Mutating a minibinder against a DUF1016 family protein

The target is a DUF1016 family protein from Bacteroidota, possibly a single domain of it: MEKNATNVVLVSEIKTLIEQSKQQLAVVVNATMSELYWRIGKRINQELIHLESNEKYGKQIVATLWRQLESEYGSSFSEKNLRRMMQFAKVFPDEKIVVSMIRNLSWSHIKELLQLDKTNFRVAEYLTLLPPQEVL

Our starting design is an 81-residue minibinder: DVEEKLIAFIVRYLEKVEDILETVSSSSDLVEKIKEVSKEAAKEFAEIEKEDGDTEVVRDWKEDFKEILAKINKILKDLAL

Predicted structure:
């Protein structure tokens, strides 16, 4: 111990407050990005509904959008990530459920959920009721 | 499409904030860098608004973007203490 026990406790408390604030900022950023990804996926899916069952034309729209967005805004708009945004909005069309998920899960966890079989929507619903993964 | 462009712009801004969070360990440097990126993003949004016009869609996203900036700035005040 460099000094008395009171100084050690105060330094530890200040470090904890700083880390909590950094974590809170990361949560806000991640939640906001996940919501925006959901909105992008919803928008693209709405465009494709107008095209009905034209799969080839739908793939052309996604590819064109992917090239434009990725070129200007970076790898977050890769074709793979855009398809995950579309899947996210298709699997979870109810905004209330999405808001709950975003509060409890990171985009990385949401991506893992989307890799599960669609018939396991009940599993995804239960995951919104669990505490953050880091706690466990 | 203007809406998708605005969303993609905001995502790019948030990625810059996330990168700063991952690479900068000093609280004071983190606050300074995020404030700088936020200020530049506000200027860039104003340029998009100028080019694409003052439509209802642009006004709605301006308010959403302001709300995002306000949330981040509130947390930055805690870090500055």
């Amino acid at each position: 111990m460099e000094k008395n026990a009171t100084n050690v406790v105060l330094v530890s408390e200040i470090k904890t407050l700083i880390e909590q604030s950094k974590q809170q900022l990361a949560v806000v950023v991640n939640a906001t990005m996940s919501e925006l990804y959901w909105r992008i996926g919803k928008r693209i899916n709405q465009e494709l509904i107008h095209l009905e069952s034209n799969e080839k034309y739908g793939k052309q729209i996604v590819a064109t959008l992917w090239r434009q967005l990725e070129s200007e805004y970076g790898s977050s708009f890769s074709e793979k990530n855009l398809r995950r945004m579309m899947q996210f909005a298709k699997v979870f069309p109810d905004e209330k459920i999405v808001v709950s998920m975003i509060r409890n899960l990171s985009w990385s966890h949401i991506k893992e959920l989307l890799q599960l079989d669609k018939t396991n929507f009940r599993v995804a619903e239960y995951l919104t009721l669990l505490p953050p993964q880091e706690v466990l | 499409d203007v809406e998708e462009k605005l969303i993609a712009f905001i995502v790019r801004y948030l990625e810059k904030v996330e990168d700063i969070l991952e690479t900068v360990s000093s609280s004071s440097d983190l606050v300074e860098k995020i404030k700088e990126v936020s200020k530049e993003a506000a200027k860039e949004f104003a340029e998009i608004e100028k080019e694409d016009g003052d439509t209802e869609v642009v006004r709605d996203w301006k308010e959403d973007f302001k709300e995002i900036l306000a949330k981040i700035n509130k947390i930055l005040k805690d870090l500055a203490l």

Every structure and every effect on binding described here is computed rather than measured.

1. We begin with D64E, in the binder's third helix, where the aspartate forms a salt bridge with target R39. Compared with the starting design, the mutation gives a predicted gain. The glutamate makes the same bridge, so the contacts alone do not show why. Its side chain is one carbon longer, however, and probably meets the arginine at a more comfortable distance. We keep E64, and this design becomes the reference, our name for the best design so far.

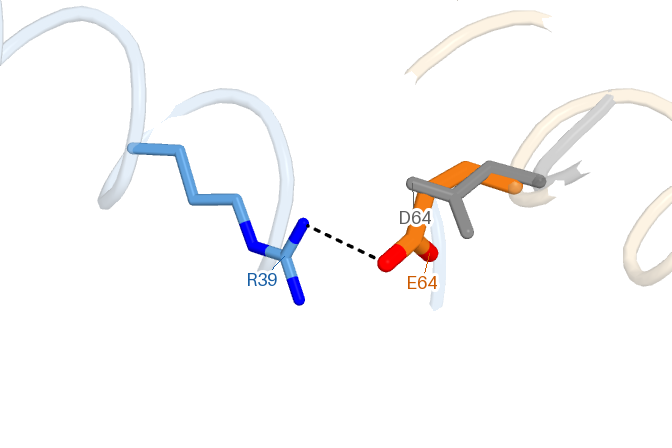
D64E beside target R39, with the old side chain in gray, the new one in orange and the target's residues in blue. These views use one predicted model apiece and draw its polar contacts as dashes; only those that persist from model to model count as bonds in the text.

2. Next come four mutations together: F9L, V17F, I34V and K71E. In the binder's first helix, F9 grazes target Y73 and V17 rests on target V29. I34, in the second helix, just reaches target L25, and K71, in the third, lies against target V28. The result is a large predicted loss, and the reference stands. The binder can no longer be placed reliably on the target, so we have no new contacts to read. A bulky ring at position 17 might crowd the interface, or the shorter glutamate at 71 might cover V28 poorly, but this round cannot separate the mutations.

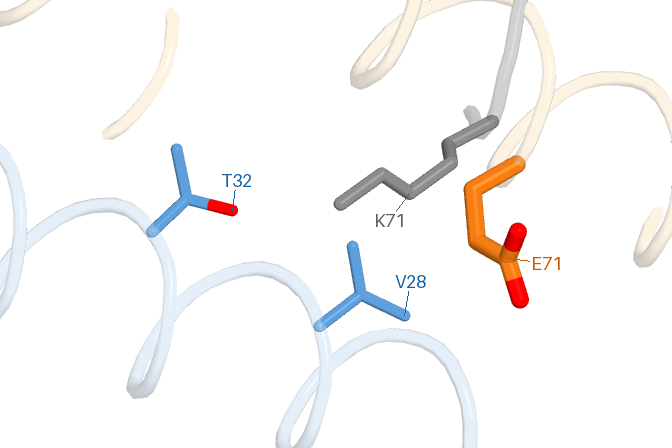
K71E, with target V28 and T32.

3. D78N removes a negative charge near the end of the third helix, where the aspartate brushes target S21 and Q24. In silico it makes little difference. Asparagine has nearly the same shape and keeps the same faint contacts, which suggests that the charge matters little at this edge. We stay with the reference.

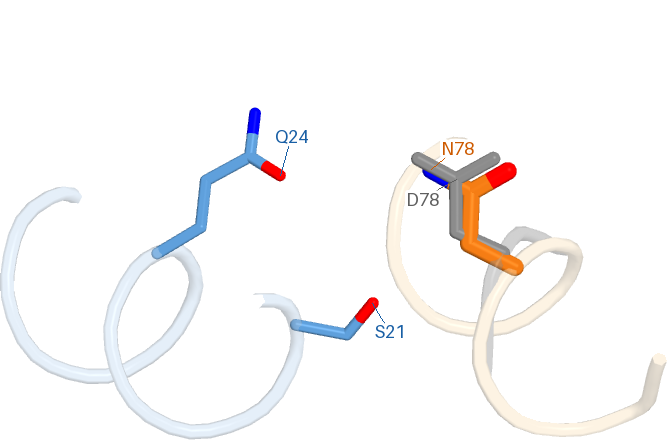
D78N, with target S21 and Q24.

4. Now consider W61Q. This tryptophan, in the third helix, lies against target L36 and R39. The mutant underperforms in silico and is set aside. Glutamine loses L36 and only skims R39, and the changes spread: binder E3 loses its salt bridge to target R43, binder E4 leaves target L65, and binder R12 loses its hydrogen bond to the backbone of target E72. Binder E64 also ends up near the like charge of target E35. The broad ring probably both covers hydrophobic surface and helps seat the whole binder.

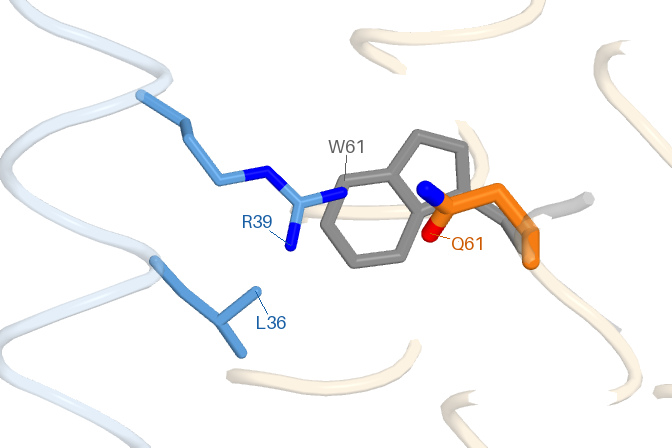
W61Q, with target L36 and R39.

5. K5R exchanges one positive side chain for another early in the first helix, where the lysine leans on target Y73. It is predicted to be tolerated, with no real gain. Arginine touches the tyrosine more lightly, so that contact seems to contribute little. The reference is unchanged.

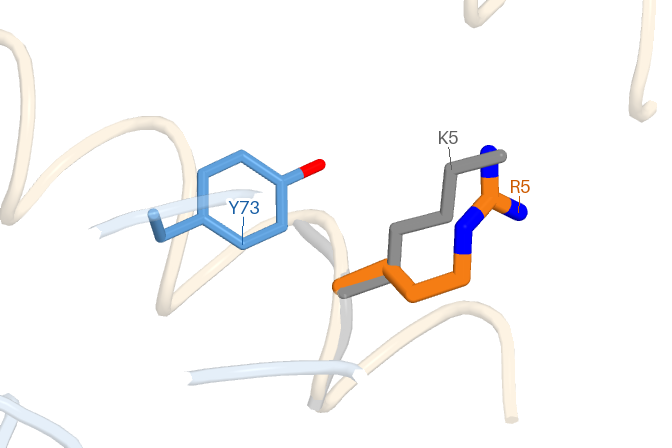
K5R, with target Y73.

6. This round combines I7K, A8K, I10L and I68L. In the first helix, I7 contacts target L36 and I40, A8 sits against target Y73 and F77, and I10 meets target L36. In the third, I68 rests on target T32. The combination is predicted to be severely damaging, and we discard it. No dependable bound structure emerges. The lysines are the natural suspects, since they bring charge to a hydrophobic surface, and one replaces a tiny alanine facing aromatic rings. Still, the two conservative swaps are not tested alone and may contribute.

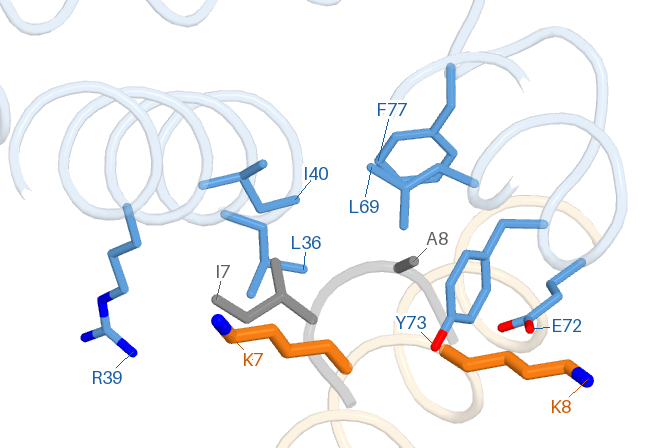
A8K and I7K, with target L36, R39, I40, L69, E72, Y73 and F77.

7. Here we have I7E, E18Q, W61R and E64D. In the reference, binder I7 touches target L36 and I40, binder E18 skims target V29 and M33, binder W61 covers target L36 and R39, and binder E64 pairs with that same arginine. We get a predicted loss, so none is kept. E7 holds on to I40 but not L36, while Q18 stays peripheral, now also brushing target N30. R61 puts a positive charge beside R39, and D64 has no lasting partner. Farther off, binder R12 loses its hydrogen bond to target E72, and binder I75 leaves target V28. Stripping cover from L36 and disturbing R39 would fit rounds 1 and 4, though we cannot apportion the blame.

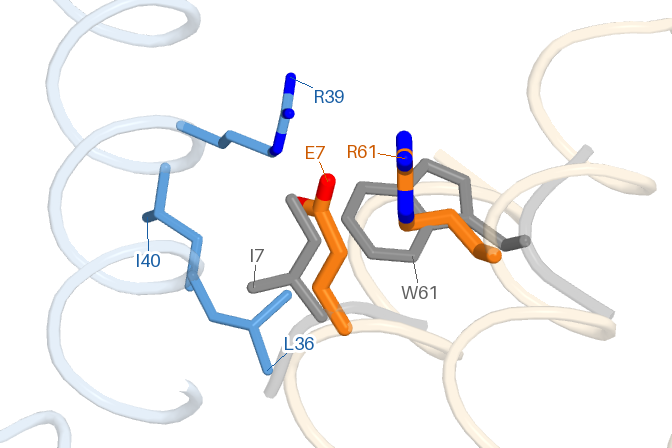
I7E and W61R, with target L36, R39 and I40.

8. S26D adds a negative charge to the loop after the first helix, where the serine has no persistent contact with the target. The mutant performs about as well as the reference in silico. The aspartate finds no partner either, presumably leaving the interface undisturbed, and we do not carry it forward.

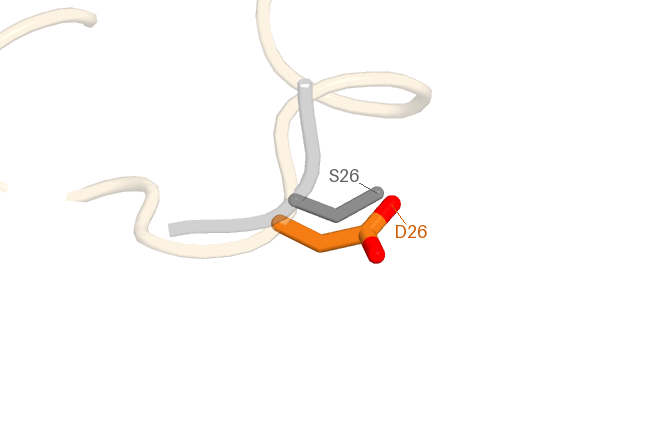
S26D, with no target residue near enough to be drawn.

9. E4I replaces a glutamate at the start of the first helix. That side chain lies against target R43 and L65, and close to the negative charge of target E47. The mutation is predicted to be advantageous. Isoleucine keeps the contacts with R43 and L65 and adds target L69. The likely benefit is twofold: a repulsion disappears, and a hydrophobic side chain now faces the leucines. An arginine neighbour, it seems, does not always call for an acid. This design, carrying I4 and E64, is the new reference.

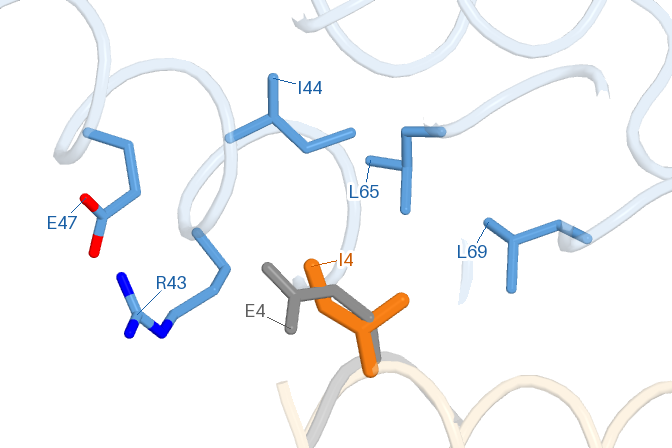
E4I, with target R43, I44, E47, L65 and L69.

10. We turn to L14R, in the middle of the first helix, where leucine nestles among target V29, T32 and M33. The predicted loss is large, and L14 stays. The mutant has no trustworthy placement on the target. Because this is a single mutation, we can assign the effect to position 14. Arginine is probably both too long and too polar for a snug, largely hydrophobic site with no acid among the leucine's partners.

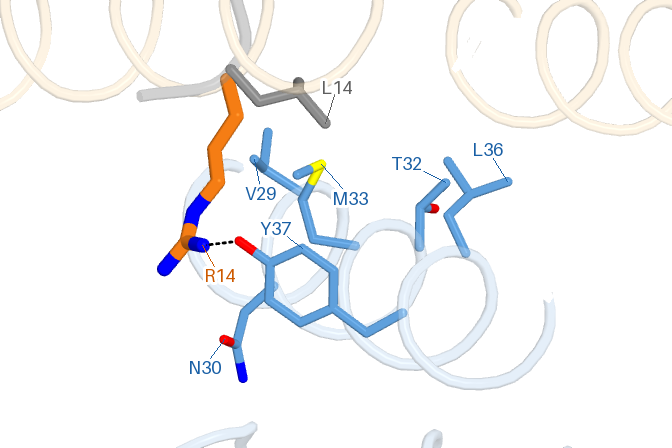
L14R, with target V29, N30, T32, M33, L36 and Y37.

11. E64S shortens and neutralizes the third-helix residue that forms a salt bridge with target R39. This mutant badly underperforms in silico, and we keep the glutamate. Its bound position is too uncertain to describe. Serine can offer neither the charge nor the reach, which fits the preference for glutamate over aspartate in round 1. The size of the loss is harder to explain, since the design in round 7 also lacks this bridge and suffers less.

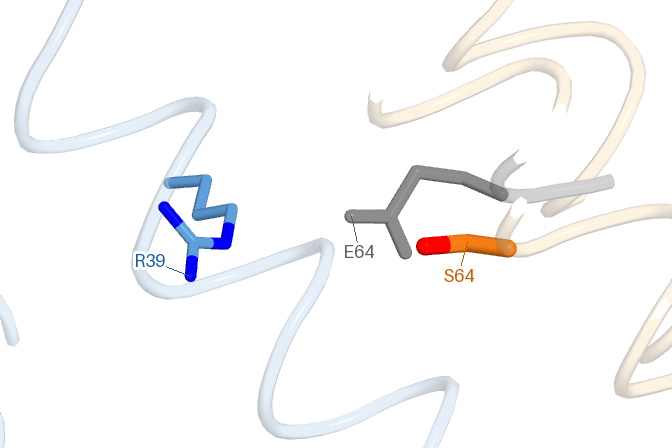
E64S, with target R39.

12. L14Y, V17A, I68V and I72F all change the size of hydrophobic contacts. In the first helix, L14 meets target V29, T32 and M33, and V17 also touches V29. In the third, I68 lies on target T32 and I72 on target L25. Together they are predicted to be highly damaging, so the reference holds. The complex cannot be modelled with confidence. The aromatic rings may crowd the interface while the smaller side chains leave gaps. Tyrosine at 14 is a plausible culprit after round 10, but it is not isolated here.

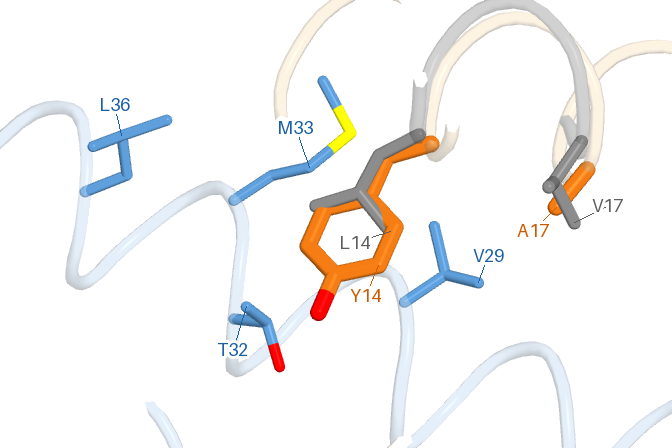
L14Y and V17A, with target V29, T32, M33 and L36.

13. I34V, one of the mutations from round 2, now comes alone. This second-helix isoleucine makes only glancing contact with target L25. The predicted effect is neutral. Valine no longer reliably reaches the target, apparently at no cost, which suggests that the loss in round 2 depends on the other mutations. We retain I34.

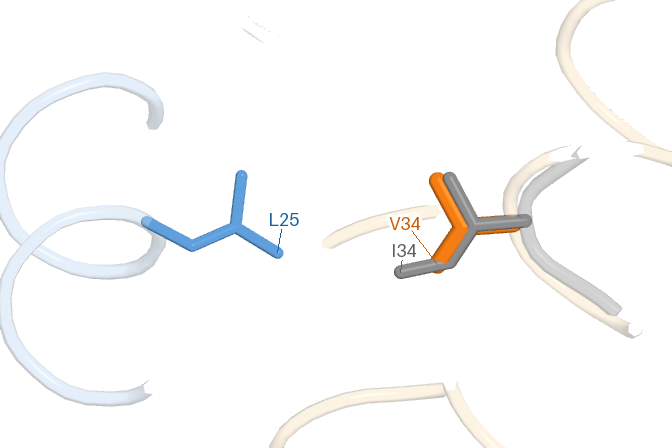
I34V, with target L25.

14. The next set is K5D, E15Q, E18K and D78V. Along the first helix, K5 now only grazes target Y73, E15 hydrogen-bonds to target S76, and E18 skims target V29, N30 and M33. In the third helix, D78 brushes target S21 and Q24. The design outperforms the reference in silico. Q15 keeps the bond to S76 and also settles against M33, while K18 makes a hydrogen bond to N30. V78 touches S21 lightly, and D5 lands near target E72, a pairing of like charges. The new contacts at 15 and 18 are the likeliest source of the gain, although no mutation can claim it alone. All four enter the new reference.

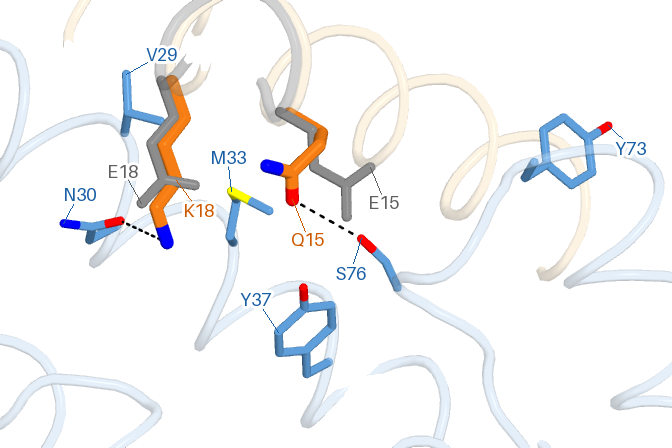
E15Q and E18K, with target V29, N30, M33, Y37, Y73 and S76.

15. L79I moves the branch point of a side chain at the end of the third helix, where leucine contacts target I18 and S21. We see neither a predicted gain nor a loss. Isoleucine keeps S21 and trades I18 for target K22. Nearby, binder S27 gains a hydrogen bond to K22, and binder V78 sits more firmly on S21. These shifts seem to balance out, and the reference keeps L79.

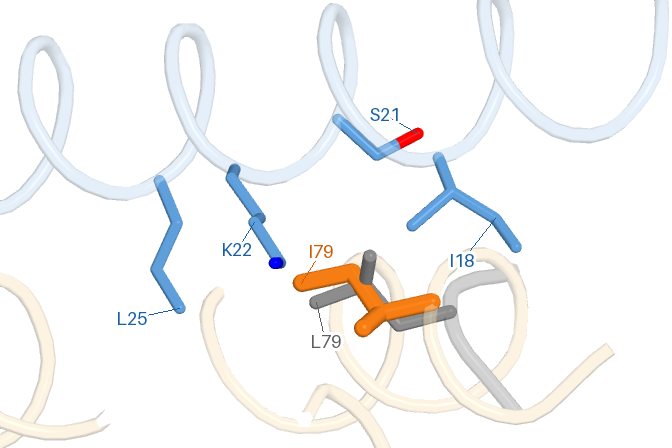
L79I, with target I18, S21, K22 and L25.

16. D1S, E3D, D5M and R12S rework the binder's N-terminal region. D1 and E3 both form salt bridges with target R43, though D1 is also near target E47. D5 is close to target E72, and R12 hydrogen-bonds to that residue's backbone while lying on target Y73. The set is predicted to be tolerated, without improving on the reference, which we keep. S1 only brushes R43, but D3 preserves a salt bridge. M5 contacts target Q68 and L69, S12 retains Y73 without the bond to E72, and binder F9 now leans on Y73 too. New packing and relieved repulsion may offset the lost polar contacts.

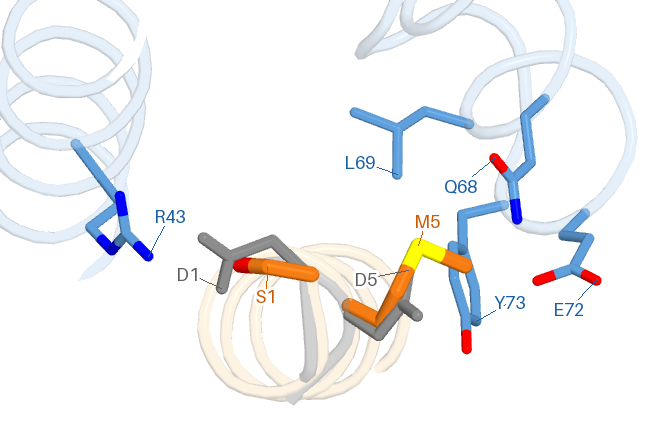
D5M and D1S, with target R43, Q68, L69, E72 and Y73.

The best design overall comes from round 14. It carries E4I, K5D, E15Q, E18K, D64E and D78V, has a confidently modelled interface, and shows a large predicted gain over the start.

Its sequence is: DVEIDLIAFIVRYLQKVKDILETVSSSSDLVEKIKEVSKEAAKEFAEIEKEDGDTEVVRDWKEEFKEILAKINKILKVLAL

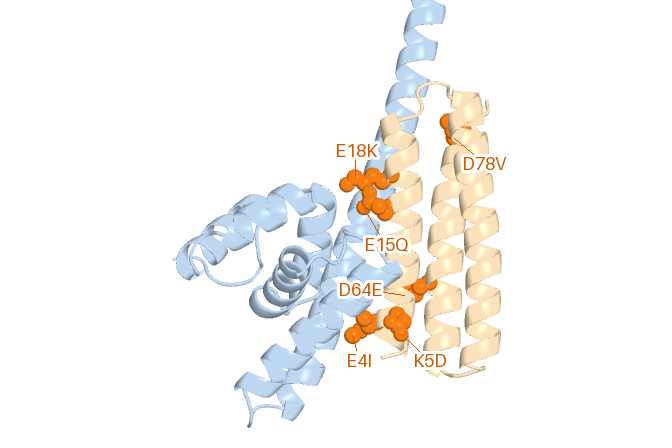
The whole final complex, with the target in pale blue, the binder in pale orange and the side chains that differ from the start as orange spheres.

So what does this target want? The predictions favor a hydrophobic face built from the binder's first and third helices, running along the target from I18 and L25 to L36 and I40, and across to L69, Y73 and F77. The clearest single-position evidence supports isoleucine at binder position 4, leucine at 14, tryptophan at 61, and glutamate at 64 to reach target R39. Binder I7, A8, I10, V17, I68 and I72 also line this face, though they change only in groups, and V11, L21 and I75 make contacts that go untested.

Around the rim, the predictions are consistent with an acid near target R43, and with glutamine at binder position 15 and lysine at 18 bonding to target S76 and N30. Binder positions 5, 26, 34, 78 and 79 appear forgiving. What the predictions argue against is putting charge or extra bulk into the hydrophobic face, giving up the tryptophan, or shortening the partner of R39.